Side-chain changes in a minibinder against a hemerythrin-like protein

The binder covers a largely helical surface of a hemerythrin-like domain-containing protein from Rhodospirillales, where exposed hydrophobic side chains lie among acidic and basic ones. It is a 70-residue minibinder that meets this surface with two helices.

Target sequence: MSAPRRAPHAIGHPDIDRAHSALADVIGVLSAGYCDADLVDTQIKILERYVIEHFALEESLMFDSGYPDLAEHKALHQYFREKVRRLRAQWAETGHPDLHKSIAEDLSDWLSGHIESADRAYIPWILGTLTAE

Starting binder sequence: MKKMTEKTAEKEFKKFQKEVKEELKENKAKMKKKASPDQYRALLKKNIIPLGIIIYFKYMTLMQKVKRSQ

The two are predicted to dock like this:
Amino acid sequence: MSAPRRAPHAIGHPDIDRAHSALADVIGVLSAGYCDADLVDTQIKILERYVIEHFALEESLMFDSGYPDLAEHKALHQYFREKVRRLRAQWAETGHPDLHKSIAEDLSDWLSGHIESADRAYIPWILGTLTAE
Amino acid sequence: MKKMTEKTAEKEFKKFQKEVKEELKENKAKMKKKASPDQYRALLKKNIIPLGIIIYFKYMTLMQKVKRSQ
């Protein structure tokens, strides 16, 4: 039995918090039990586009704020993009019936950890309470 | 770093909006063909809101590039 889905923990930036909630929703669609390959493929494509634009916004905000660990944060984003790409390839090759739920759980776990650690670290810079010099 | 004018940003944004709308149209067609009516409503609801957010994100990113160029 799985717990009811909850919104990702807020980190204190309204636009980013809304974006994280929407990303969790996109990932959650994969757990809905749709077995048709075209529908799953469509949802993964939507996820991939969302990730591209969401990470681009975060990276742009970090860049403008002077966040010193931007390169390391970009590497974490690249890791997630590769994870999504690999899971899509695995789905296309195998089509295992429970794969959508496993993919959704794995991505949700990573996202939650990423938000609580890496994303939370850049927030003071974007809000202007810390600066580079 | 490549400079971004307001005119260029508007052109890129409109192109992006058109691309996203076309993808949604194609995705709706697949969903309607492949999903049950209940599945279709759930998929539509869960996909439209995030796509709107992506359009907003693209706008914000482009405007930040314009500000850097000014």

All structures and binding outcomes here are computational estimates, and none has been measured. Each variant is built on the running best, initially the starting design, and compared with it. Changes are always to the binder, and target residues are marked as such.

1. Phe16→Glu replaces a first-helix ring resting on target Glu53, and Ala42→Leu enlarges a second-helix residue that grazes target Tyr34. This variant is predicted to show far weaker binding than the running best. No reliable bound arrangement emerges, and it is discarded. A carboxylate beside target Glu53 may be repelled, although the leucine could also contribute.

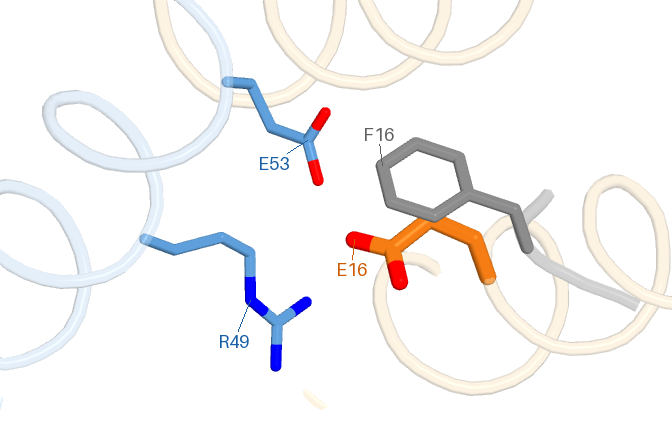
Phe16→Glu near target Arg49 and Glu53, with the old side chain in gray, the new one in orange and target residues in blue. Dashes in these pictures mark polar contacts in a single prediction; a bond that most other predictions lack is treated as absent in the text.

2. Glu23→Lys reverses a charge paired with target Arg49, Ala35→Met enlarges a loop residue just reaching target Leu39, and Pro50→Leu alters a contact with target Val26 and Tyr50. Versus the running best, the combination is predicted to bind much worse. It finds no dependable placement and is dropped. Lysine facing arginine is a plausible cause, but the three changes cannot be separated.

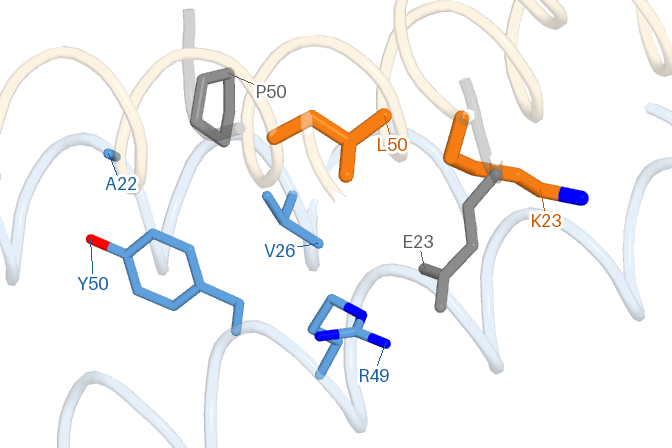
Pro50→Leu and Glu23→Lys, overlaid on the earlier design's pose, with target Ala22, Val26, Arg49 and Tyr50.

3. Asn47→Ser shortens a residue that hydrogen-bonds to target Gln43 and leans on target Ile46, while Tyr56→Glu removes a ring lying against target Asp15. With both applied, modelled binding is enhanced, and this becomes the running best. Ser47 keeps the hydrogen bond, binder Leu51 now reaches target Ile46, and Glu56 forms a salt bridge with target Arg18. Either the new charge pair or a closer fit around the serine could account for the gain.

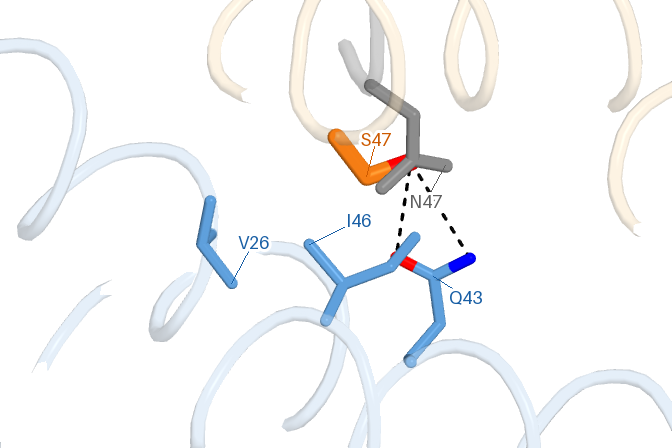
Asn47→Ser with target Val26, Gln43 and Ile46.

4. Pro50→Leu, at a site touching target Ala22, Val26 and Tyr50, accompanies Lys58→Arg, at a salt bridge with target Glu53, and Arg68→His. Arg68 hydrogen-bonds to target Ser60, lies along target Phe63 and pairs with target Asp64. Against the running best, this variant loses heavily on predicted binding. It cannot be placed with confidence and is set aside. Histidine, shorter and mostly neutral, probably cannot reproduce the arginine's contacts, though Leu50 has now appeared in two large losses.

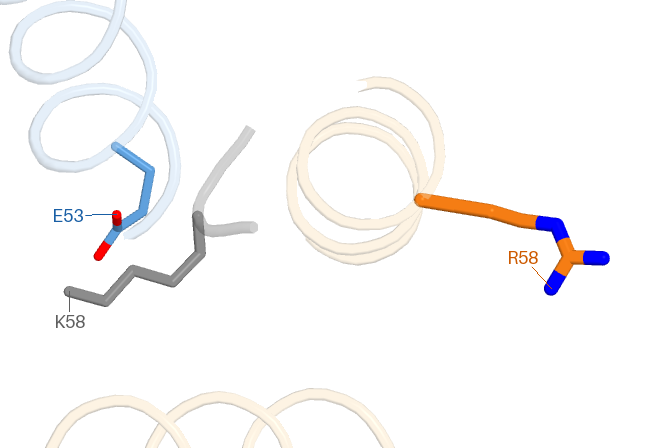
Lys58→Arg, overlaid on the earlier design's pose, with target Glu53.

5. Pro50→Ala and Ile53→Leu alter two second-helix residues that meet target Tyr50, the proline also touching target Ala22 and Val26. Under this variant, interaction with the target is expected to be favoured, and both changes are carried forward. Each new residue still meets the tyrosine, and binder Ala35 settles against target Leu39, although Ser47 loses its hydrogen bond. Alanine and leucine suit a helix better than proline and isoleucine, so the benefit may lie in the backbone.

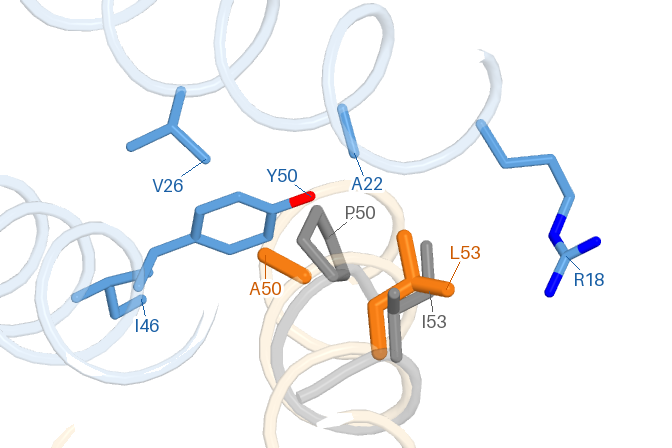
Pro50→Ala and Ile53→Leu with target Arg18, Ala22, Val26, Ile46 and Tyr50.

6. Glu23→Phe removes the salt bridge with target Arg49, Thr61→Phe enlarges a residue skimming target Ala56 and Leu57, and Gln64→Thr shortens a hydrogen-bonding partner of target Ser60. In the prediction, these changes essentially leave binding as it was, and they are not retained. Phe23 lies against target Lys45 and Ile46, Phe61 meets target Ala56 and Ser60, and Thr64 preserves the hydrogen bond. New packing may offset the lost charge pair, which appears replaceable.

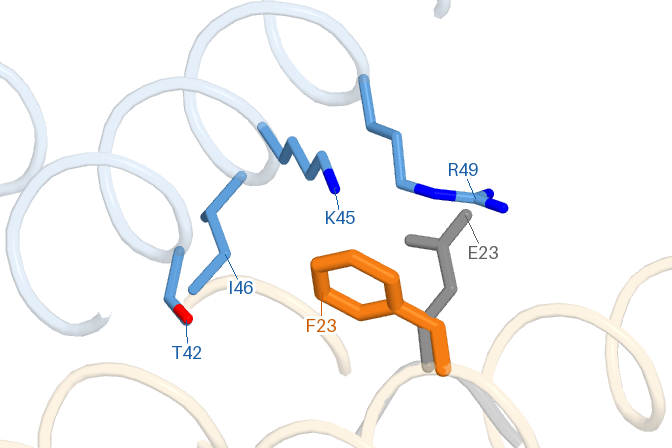
Glu23→Phe with target Thr42, Lys45, Ile46 and Arg49.

7. Ala50→Tyr enlarges the residue beside target Tyr50, and Gln64→His replaces the amide bonded to target Ser60. The variant is expected to bind on par with the running best, which stays in place. The new tyrosine hydrogen-bonds to target Asp25 and covers target Val26 and Ile46, while His64 touches target Leu61 and bonds to target Asp64. Binder Gln39 and Leu43 lose hold of target Tyr34, perhaps cancelling these gains. Position 50 can evidently accommodate a large side chain.

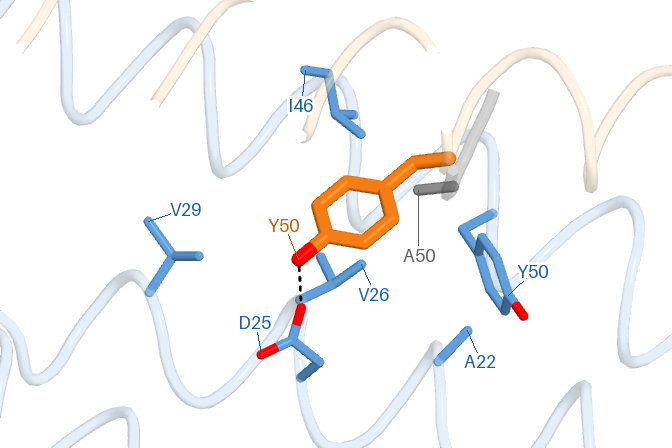
Ala50→Tyr with target Ala22, Asp25, Val26, Val29, Ile46 and Tyr50.

8. Glu23→Asp shortens the partner of target Arg49, and Leu51→Tyr puts a ring where leucine meets target Ile46. With them, Lys30→Glu reverses a charge that pairs with target Asp41, touches target Thr42 and lies near target Lys45. Versus the running best, the trio is predicted to bind better, and it is adopted. Asp23 keeps the salt bridge, and Tyr51 stays on the isoleucine. Glu30 avoids repulsion from the lysine but sits near target Asp38, another acid, so the contacts do not clearly explain the gain.

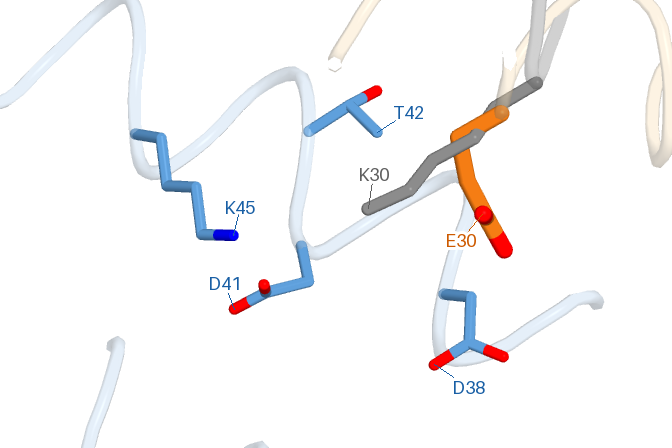
Lys30→Glu with target Asp38, Asp41, Thr42 and Lys45.

9. Val20→Ala trims a contact with target Arg49, and Lys34→Glu reverses a charge paired with target Asp36 and Asp38. With these applied, computed binding is reduced, and neither is kept. Ala20 makes no lasting contact, while Glu34 faces both aspartates with a like charge. Repulsion at this acidic patch is a likely cause, possibly compounded by the lost packing.

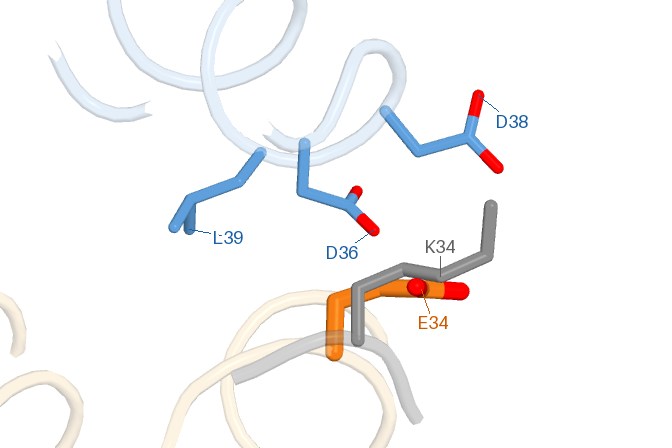
Lys34→Glu with target Asp36, Asp38 and Leu39.

10. Gln64→Val replaces a residue now resting on target Leu61, and Arg68→Leu replaces the one engaging target Ser60, Phe63 and Asp64. Against the running best, the pair is expected to lose on binding by a wide margin. No trustworthy complex is obtained, and the variant is discarded. Neither new side chain can form a hydrogen bond or salt bridge, which suggests that this end of the helix needs polar groups.

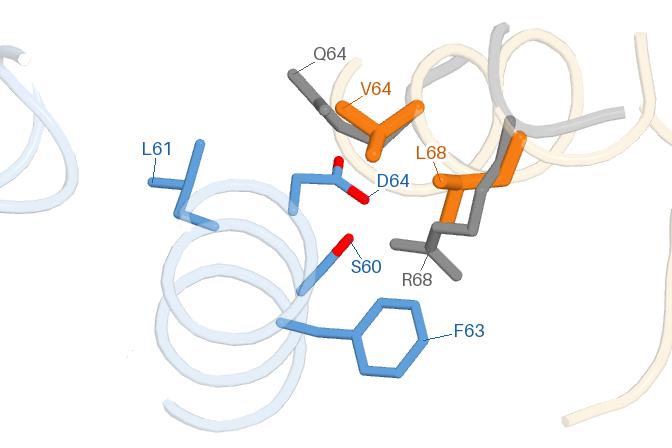
Arg68→Leu and Gln64→Val, overlaid on the earlier design's pose, with target Ser60, Leu61, Phe63 and Asp64.

11. Tyr51→Leu restores the original residue against target Ile46, and Gln64→His alters the contact with target Leu61. Under this variant, interaction is expected to be strongly disfavoured, so the running best stands. Leu51 still meets the isoleucine and His64 bonds to target Asp64, but first-helix contacts rearrange, with binder Val20 leaving target Arg49. Since His64 was tolerated in variant 7, losing the tyrosine may matter more, although the backgrounds differ.

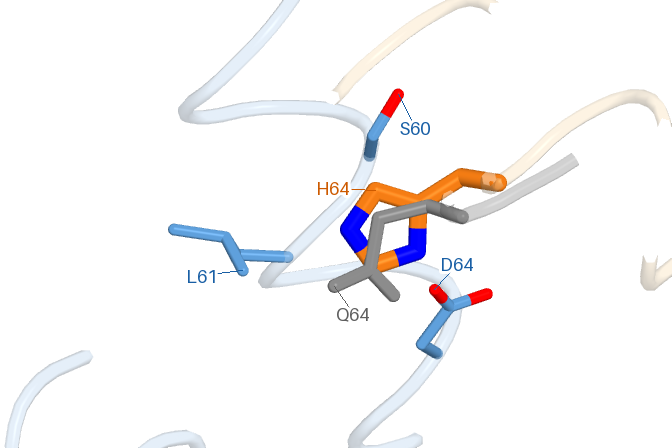
Gln64→His with target Ser60, Leu61 and Asp64.

12. Ser47→Leu enlarges a residue only brushing target Gln43 and Ile46, and Ile54→Val shortens one lying across target Arg49, Tyr50 and Glu53. The computed effect is to reduce binding, and both are dropped. Leu47 presses on target Ile46 and Val54 keeps the same partners, but binder Val20 loses target Arg49. The leucine may crowd the interface, or the valine may fill its site less completely.

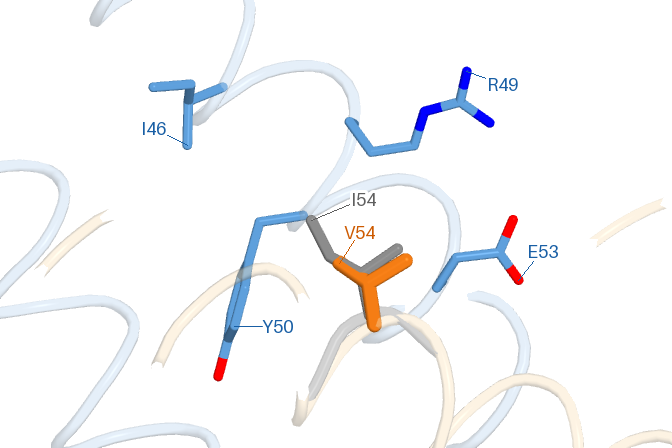
Ile54→Val with target Ile46, Arg49, Tyr50 and Glu53.

13. Lys34→His alters the partner of target Asp36 and Asp38, Ala50→Pro restores proline at a site lightly touching target Val26, Ile46 and Tyr50, and Ile54→Thr makes a polar residue of the one spanning target Arg49, Tyr50 and Glu53. This variant is predicted to show much weaker binding than the running best, and it is not kept. His34 trades salt bridges for hydrogen bonds, Pro50 meets target Val26 and Tyr50, and Thr54 loses that tyrosine. Reduced charge, helix strain and poorer hydrophobic cover could each contribute.

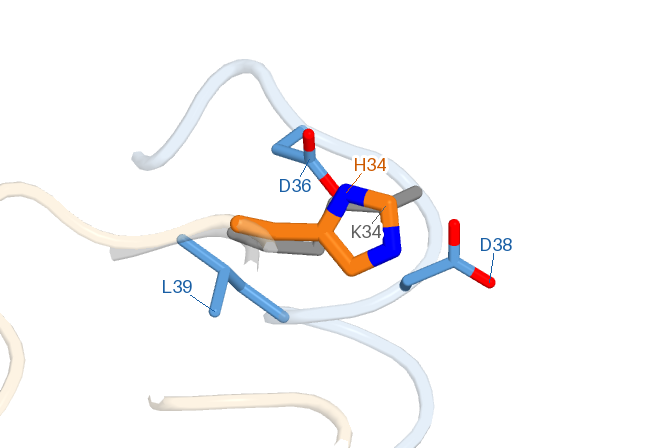
Lys34→His with target Asp36, Asp38 and Leu39.

14. Ile54→Met changes the side chain on target Arg49, Tyr50 and Glu53, and Lys58→Arg changes the base paired with that glutamate. Versus the running best, the variant is predicted to bind about equally well, and it is not adopted. Met54 keeps the same partners, and Arg58 retains the salt bridge while also lying against the glutamate. Both changes preserve the local chemistry, which probably explains the tie.

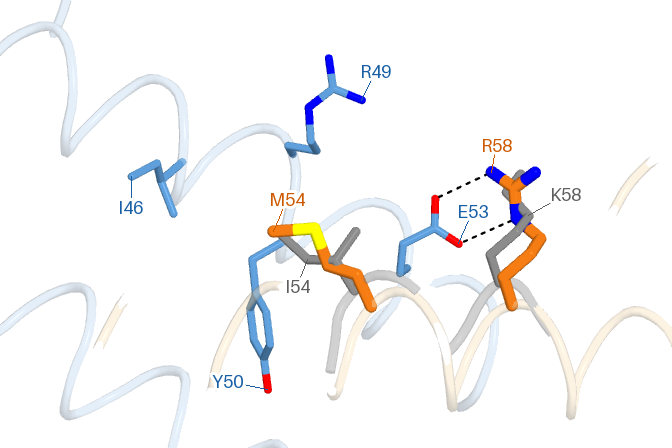
Ile54→Met and Lys58→Arg with target Ile46, Arg49, Tyr50 and Glu53.

15. Glu56→Tyr gives up the salt bridge with target Arg18, and Phe57→Gln replaces a ring set among target Ala19, Tyr50, Glu53, His54 and Leu57. With both applied, predicted binding is enhanced, making this the running best. Tyr56 scarcely reaches target Asp15, whereas Gln57 hydrogen-bonds to target Tyr50 and His54 and still lies against target Glu53 and Leu57. Binder Glu30 also pairs with target Lys45. An amide plausibly suits this partly polar pocket better than a phenyl ring, though its effect is not isolated.

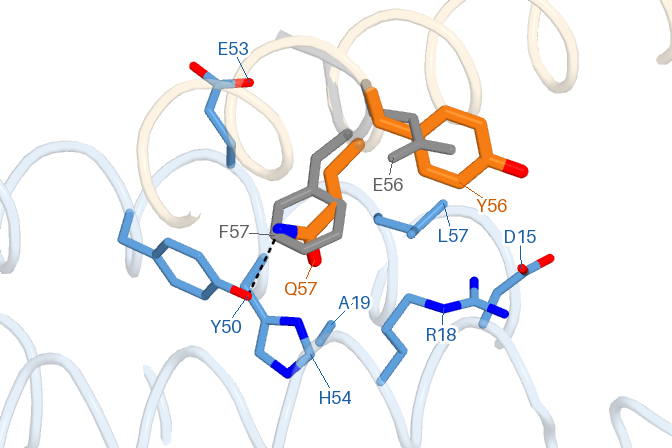
Phe57→Gln and Glu56→Tyr with target Asp15, Arg18, Ala19, Tyr50, Glu53, His54 and Leu57.

16. Ser47→Tyr places a ring where serine makes only glancing contact with target Gln43 and Ile46, and Lys58→Arg again alters the partner of target Glu53. Against the running best, this variant loses badly on modelled binding. It has no well-defined docking and is discarded. Because Arg58 was tolerated in variant 14, crowding at position 47 is the likelier cause, consistent with variant 12.

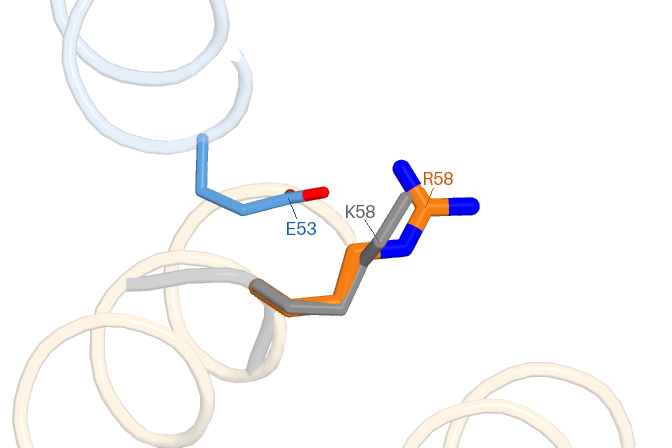
Lys58→Arg, overlaid on the earlier design's pose, with target Glu53.

17. Phe16→Asn removes the ring on target Glu53, and Gln64→Phe replaces an amide that touches target Leu61 and bonds to target Asp64. Under this variant, interaction is expected to be sharply disfavoured, and the running best is unchanged. Asn16 has no persistent contact, and Phe64 spreads over target Leu57, Ser60, Leu61 and Asp64 without the hydrogen bond. The added packing seemingly cannot make up for the lost ring, the lost bond, or both.

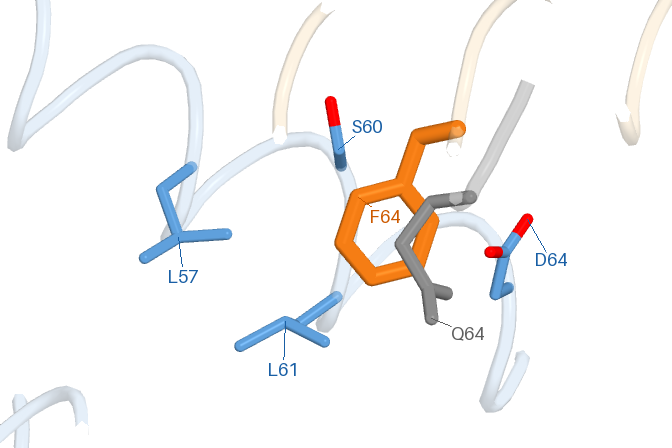
Gln64→Phe with target Leu57, Ser60, Leu61 and Asp64.

18. Met31→Lys charges a residue touching target Thr42, Lys46→Pro replaces one that pairs with target Asp25 and lies on target Val29, and Ile54→Val trims the contact with target Arg49 and Tyr50. What these changes do, in the model, is greatly reduce binding. No credible bound structure results, and they are dropped. Proline would both remove a salt bridge and disturb the second helix, making it a strong suspect among the three.

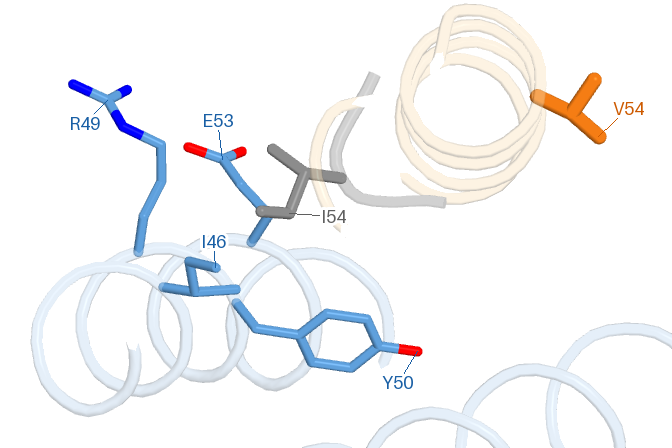
Ile54→Val, overlaid on the earlier design's pose, with target Ile46, Arg49, Tyr50 and Glu53.

19. Tyr51→Phe removes the hydroxyl from the ring on target Ile46, and Gln57→Glu charges the amide bonded to target Tyr50 and His54. The variant is expected to show far weaker binding than the running best, and it is set aside. Phe51 keeps its contact, while Glu57 holds the histidine but loses target Tyr50 and Glu53. A partly buried carboxylate near that glutamate is probably costly, although the missing hydroxyl may also matter.

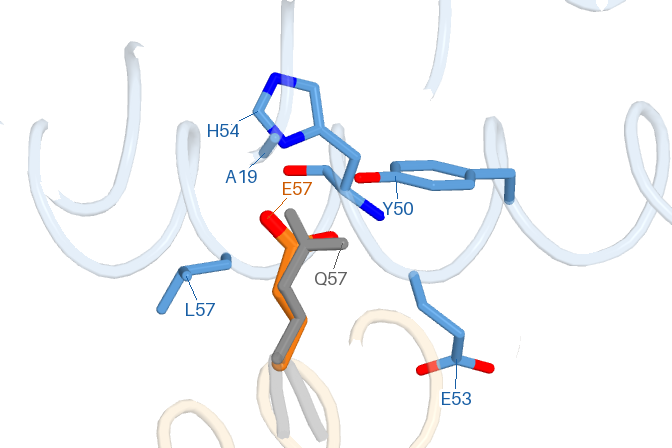
Gln57→Glu with target Ala19, Tyr50, Glu53, His54 and Leu57.

The best design overall is variant 15, which has a confidently modelled interface and is predicted to bind far better than the start. It carries Glu23→Asp, Lys30→Glu, Asn47→Ser, Pro50→Ala, Leu51→Tyr, Ile53→Leu and Phe57→Gln, with position 56 back at its original tyrosine.

Final binder sequence: MKKMTEKTAEKEFKKFQKEVKEDLKENKAEMKKKASPDQYRALLKKSIIAYGLIIYQKYMTLMQKVKRSQ

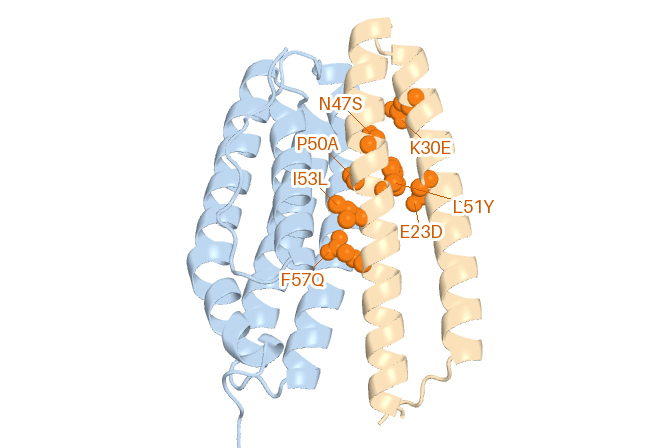
The whole final complex, with the target in pale blue, the binder in pale orange and side chains that differ from the start as orange spheres.

Because every variant combines changes, preferences at single positions remain inferences. At the centre of the interface, the predictions favour hydrophobic cover of target Ile46, Arg49 and Tyr50, supplied by binder Val20, Tyr51, Leu53 and isoleucine or methionine at 54. Beside these, they favour Phe16 against target Glu53, a neutral hydrogen-bonding side chain at 57 for target Tyr50 and His54, and small residues at 47 and 50, although tyrosine is tolerated at 50.

Around this centre, they favour complementary charge: acids at binder positions 23 and 30 for target Arg49 and Lys45, and bases at 34, 46, 58 and 68 for target Asp38, Asp25, Glu53 and Asp64, respectively. Binder position 64 fares best when polar, while the salt bridges from 23 and 56 appear dispensable. The predictions weigh against acids at binder positions 16, 34 and 57, lysine at 23, bulk at 47, leucine at 50, shorter residues at 54, proline at 46 or 50, and the loss of Arg68.